The binder covers a largely helical surface on a secreted protein from Actinomycetes, where acidic side chains lie among aromatic, small polar and a few basic residues, next to a short loop.

Target: MTDSNLPSVQLANAITAQLGQLRRHLALAPPHEAAQILANVLDYDTGLLGEVTDLVETGSRFAKVHSERGVLPPEVWLALGRAANELNSVGADLYEHTGTIKQVAAPTPPSSRPAAVPVASAMVVRRRR

Starting design, a two-helix minibinder of 63 residues: LENLIRGIKWSISRTKDMIKMSKKLLKEAKEDGDKEAERYNKQEVKNNKKMLKHLERILKRLL

This is the structural model for those sequences.
């Protein structure tokens, strides 16, 4: 909460706040919903992980150009490059498990037991009477 | 999947460039007698070569 004069800083702060809300929702969600959130977040084409990786890649390209112009030391570009490489590696490792996560997120045909019935009967106070 | 493959390919290309830069910095450190920079950049070359092999294995799995 230091400098909020720039709209781009305000945007970054709003994203940070929304990430905190998502994390809390994930922590409290039932398993199939938590898996839906994870599958969405980890979808490298449309999800949060890919966007964070792209942000770091954009910063790395900026640092490389400015290193070539003598404005930044090359160590900054190298550090951002390492971060981008690690994020891509993490993304690829997680990609191998997205199929499993999506199975948990999908409706569960192998289980014919109605998972919602115990919740509905436990909370019969308003409309479930 | 295609964006992930593209990102891995970009990381491979970037890592090759980073190896070239780290080798240049290592050579300069040796010429300057800067033992700390020499040790640091020697380790960076080693680490980036490991990352390159790792990324190439990942790419093969995704293809």

The structures and binding changes here are not measurements: a computational model predicts each interface and judges it. Each mutant is made from, and compared with, the best design so far, called the incumbent. Edited residues always belong to the binder.

What do L1D, D17L and Y40L do together? L1 touches target D45 and Y95, D17 pairs with target K64 and rests on W77, and Y40 grazes target R82.

Prediction: They are predicted to impair binding, so the starting design stays. L17 keeps target W77 but loses the salt bridge, while D1 leaves target Y95 and sits near the like charge of D45. Either change could be responsible.

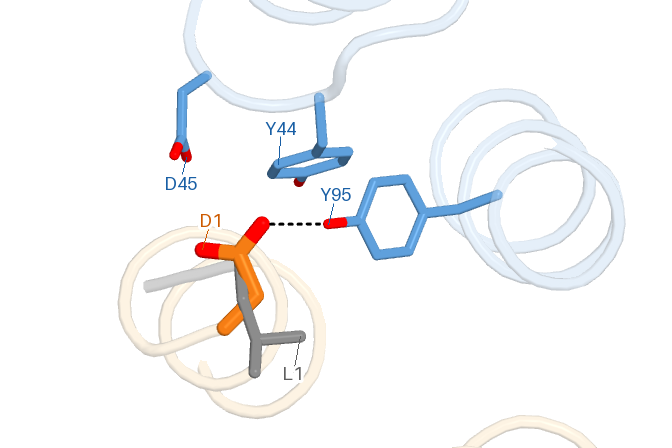
L1D, with the old side chain gray, the new one orange, and target Y44, D45 and Y95 blue. Dashes in these pictures mark polar contacts in a single prediction; the text counts only contacts that most of the models share.

How do G7R and M21E fare? G7 only brushes target N88, and M21 lies against target P74, W77 and L78.

Prediction: Predicted affinity is higher, and this mutant becomes the incumbent. R7 forms a salt bridge with target D54, hydrogen-bonds to the backbone of Y44 and G50, and lies along T53 and N88. E21 keeps methionine's neighbours. Arginine plausibly fills space that glycine left empty, though neither edit is isolated.

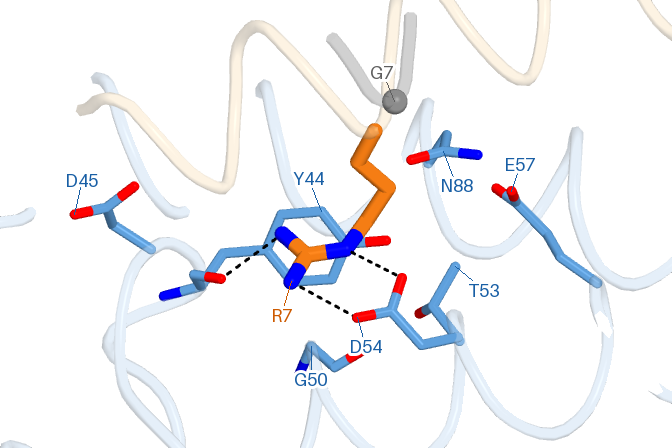
G7R with target Y44, G50, T53, D54 and N88.

What if R7L and E21I put hydrophobic side chains in place of that arginine network and the glutamate on target P74, W77 and L78?

Prediction: Predicted affinity is far lower, and both are rejected. L7 touches target Y44 and T53 without the salt bridge or hydrogen bonds, and I21 retains only target W77. Lost polar bonds and reduced packing may both matter.

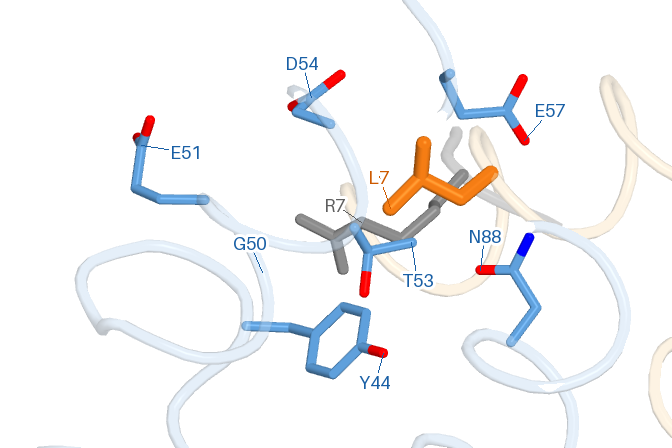
R7L with target Y44, G50, T53 and D54.

What follows from N3R and R14A? N3 hydrogen-bonds to target D45, while R14 pairs with target E57 and bonds to G81 and N85.

Prediction: The pair is predicted to be tolerated, leaving the incumbent in place. R3 stays on target D45, and A14 makes no lasting contact. Either R14 is dispensable or the other edit offsets its loss.

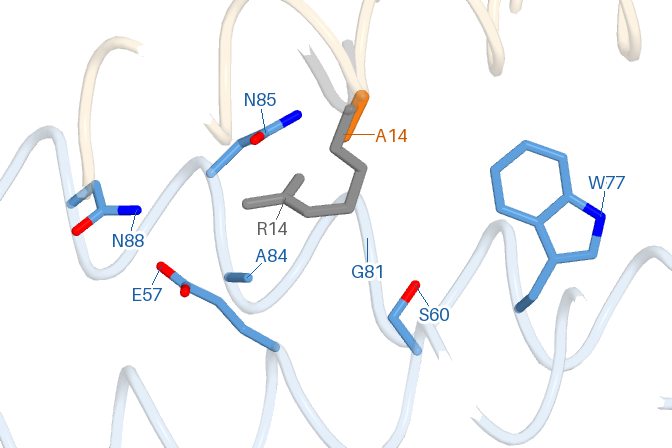
R14A with target E57, G81 and N85.

Suppose N3R comes with E44Q and L62F instead? N3 sits on target D45, binder E44 pairs with target R82, and L62 has no stable partner.

Prediction: This combination is predicted to boost binding, and all three edits carry forward. R3 forms a salt bridge with target E51, and F62 meets target Y95. These gains may outweigh the bridge lost by Q44, which only skims target R82.

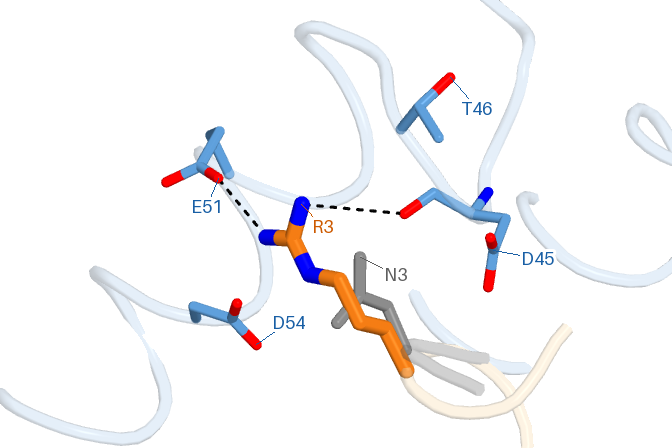
N3R with target D45, T46, E51 and D54.

What about E2R and I58K? E2 hardly reaches target D45, and I58 rests on target A92.

Prediction: The edits are predicted to be damaging and are dropped. R2 remains marginal, while K58 trades target A92 for S89 and a salt bridge with D93. The new ion pair may not repay the lost hydrophobic contact.

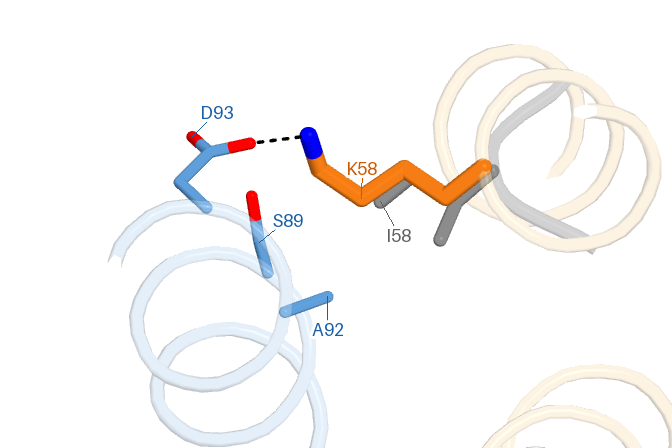
I58K with target S89, A92 and D93.

How do R14K and N48S compare with the incumbent? R14 engages target E57, G81 and N85, whereas N48 has no regular contact.

Prediction: Predicted affinity is about the same, and neither is kept. K14 reproduces arginine's contacts and S48 remains unengaged, which probably explains the tie.

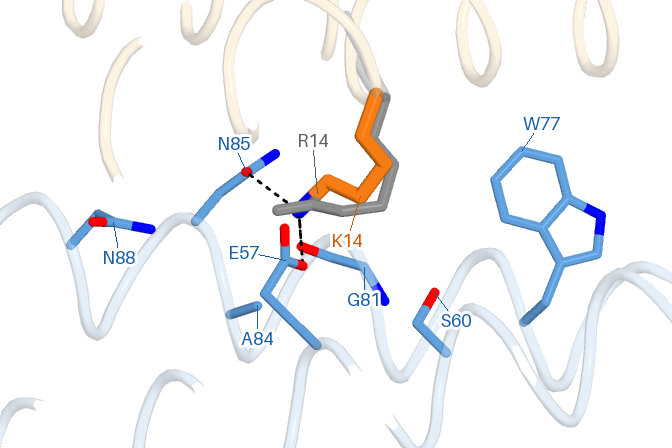
R14K with target E57, G81 and N85.

What happens with E2Q, at the fringe of target D45, and R14E, which reverses the charge facing target E57?

Prediction: This mutant is predicted to diminish binding and is set aside. E14 exchanges target E57, G81 and N85 for K64 and W77, while Q2 changes little. Since the alanine mutant also lost those contacts, repulsion from target E57 is a plausible added cost.

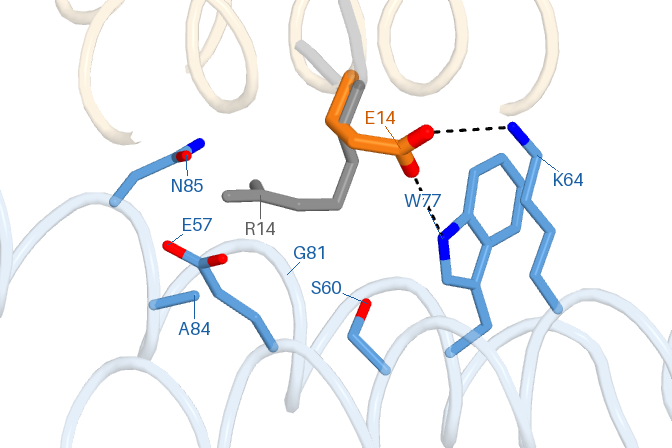
R14E with target E57, K64 and W77.

What does N48D do alone, at a second-helix position with no persistent target contact?

Prediction: It is predicted to improve binding and gives the new incumbent. D48 forms a salt bridge with target R82, which also gains hydrogen bonds from binder S22 and Q44. The charge probably holds that arginine in place, as neutral asparagine and serine do not.

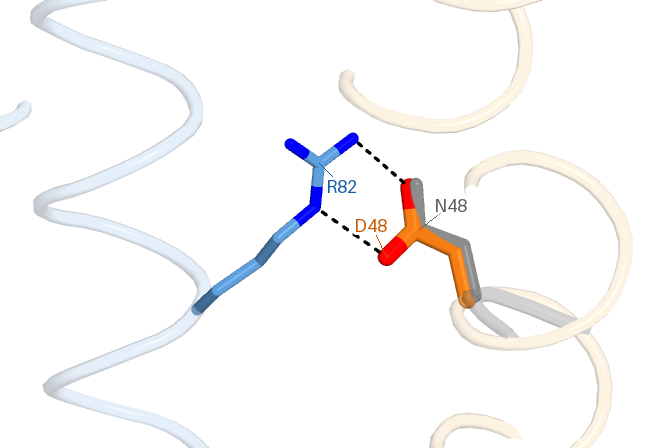
N48D with target R82.

How does R7K fare, keeping the charge where R7 pairs with target D54 and bonds to the backbone of Y44 and G50?

Prediction: Predicted affinity is lower, so R7 stays. K7 pairs with target D54 and E57 but loses the backbone bonds and the packing against G50 and N88. Charge alone seems insufficient; arginine's broad guanidinium group can donate hydrogen bonds over a wider span.

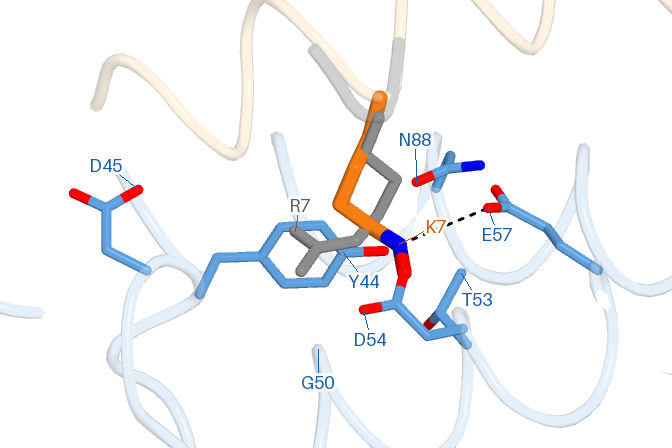
R7K with target Y44, G50, D54, E57 and N88.

What comes of R3F, E21R and I58L? R3 pairs with target E51, E21 lies on target P74, W77 and L78, and I58 touches target A92.

Prediction: The set is predicted to impair binding severely and is discarded. F3 loses the salt bridge, and binder R7 slips off target T53, yet R21 and L58 keep their predecessors' partners. The contacts do not readily explain so large a drop.

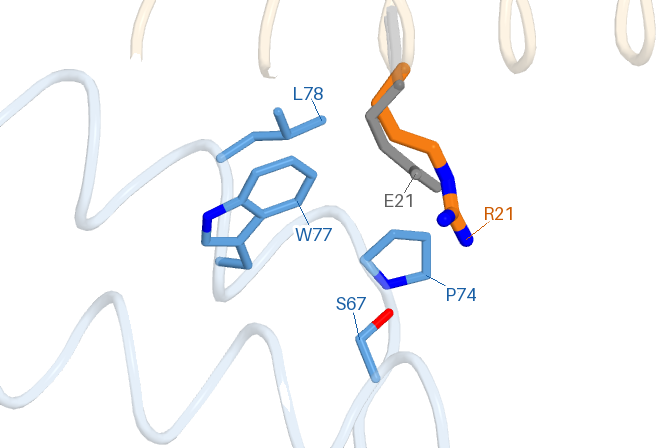
E21R with target P74, W77 and L78.

What is the effect of D17M and M51F? D17 now only grazes target K64 and W77, and M51 leans on target N85.

Prediction: The edits are predicted to diminish binding, and the incumbent stands. M17 stays peripheral, while F51 spreads over target N85, E86 and S89. No lost contact accounts for this, although covering polar groups with a nonpolar ring may be costly.

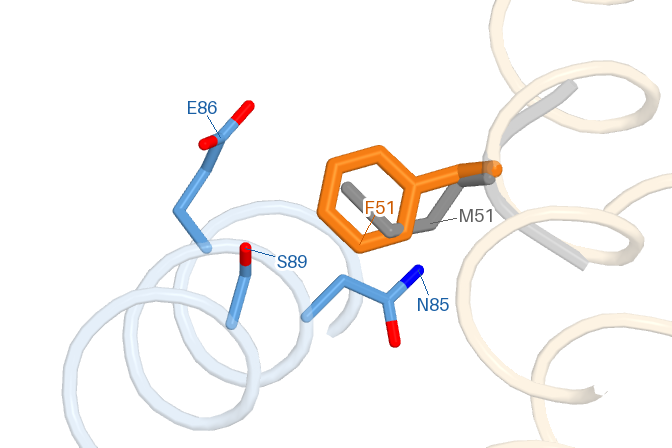
M51F with target N85, E86 and S89.

What if L4V shortens the side chain nestled against target Y44, D45 and Y95?

Prediction: Valine is predicted to be tolerated, but is not adopted. It loses a backbone hydrogen bond to target D45 yet touches the same residues, suggesting that a smaller hydrophobic group suffices.

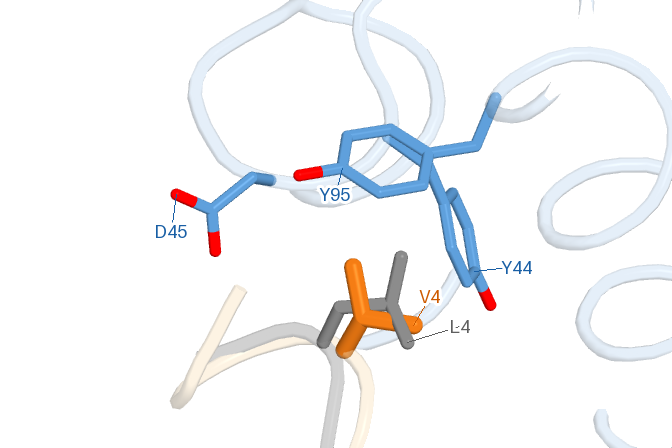
L4V with target Y44, D45 and Y95.

How do R3K, R14N and Y40N behave together? R3 pairs with target E51, R14 pairs with target E57, and Y40 brushes target R82.

Prediction: Predicted affinity is essentially unchanged, as is the incumbent. Both salt bridges disappear and N40 sits free, but binder R6 pairs with target D54 and binder W10 meets target E57. These contacts may compensate, or the lost bridges may contribute little.

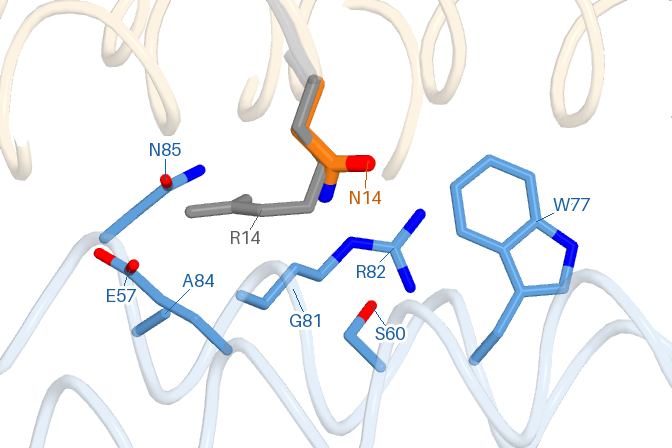
R14N with target E57, S60, W77 and G81.

What does E2Y do, where E2 bonds to target D45 through its own backbone?

Prediction: The edit is predicted to be neutral and is not retained. Y2 makes the same bond, so the side chain probably matters little.

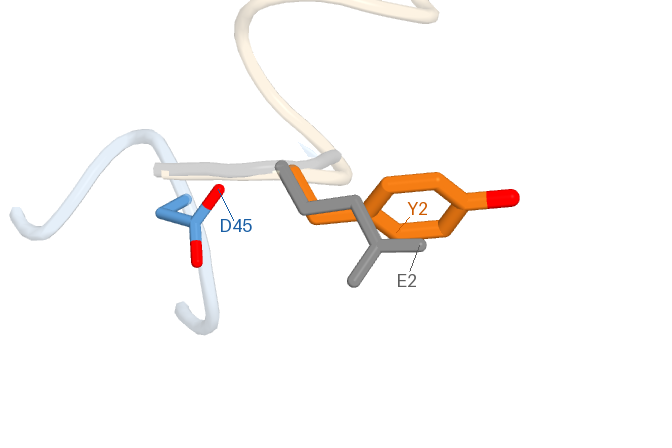
E2Y with target D45.

And E21D, which shortens the acid lying across target P74, W77 and L78?

Prediction: Predicted affinity holds level, and E21 stays. D21 gives up target P74 and L78 but adds a hydrogen bond to W77, possibly an even trade.

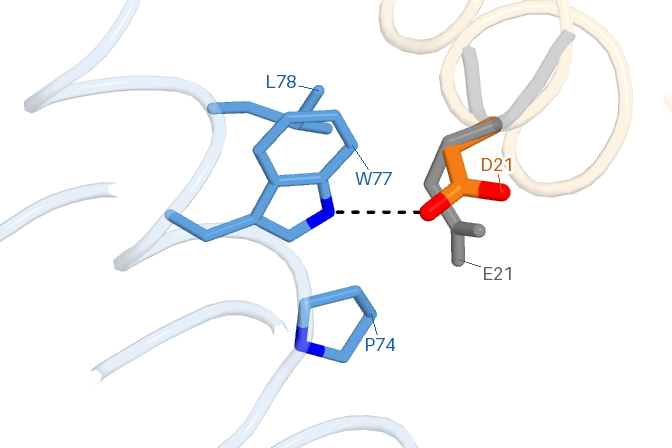
E21D with target P74, W77 and L78.

The best design overall is the incumbent established by N48D, which also carries N3R, G7R, M21E, E44Q and L62F. Its predicted affinity is far higher than the starting design's, and its interface is modelled with confidence.

Final design: LERLIRRIKWSISRTKDMIKESKKLLKEAKEDGDKEAERYNKQQVKNDKKMLKHLERILKRFL

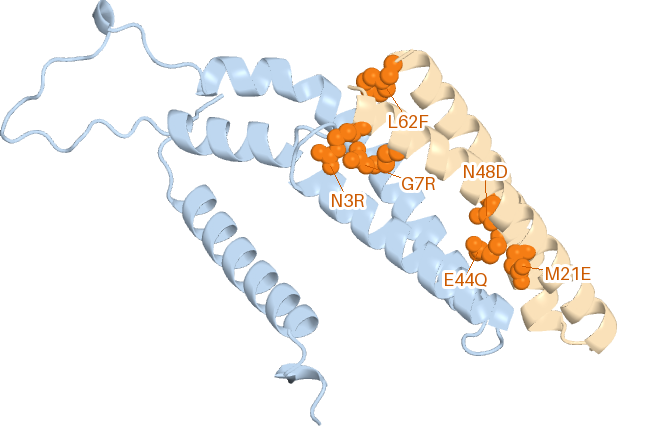
The final complex, with the target pale blue, the binder pale orange, and side chains that differ from the start as orange spheres.

Against this target, the predictions most clearly favor arginine at binder position 7, reaching target D54 and the nearby backbone, and aspartate at position 48, facing target R82. Single edits support both. R3, E21, Q44 and F62 are favored only as parts of combinations. Position 4 accepts leucine or valine, position 21 either acid, and position 2 glutamate or tyrosine. Binder M18 and L25 cover the target patch around P74, W77 and L78, and binder S11, T15 and H54 bond to target N88, N85 and S89, though no edit tests them.

The predictions disfavor replacing R7, even with lysine. Less certainly, because the edits come in groups, they argue against acids at binder positions 1 and 14 beside target acids, hydrophobic replacements at 17, isoleucine or arginine at 21, phenylalanine at 3 or 51, and lysine in place of the hydrophobic residue at 58.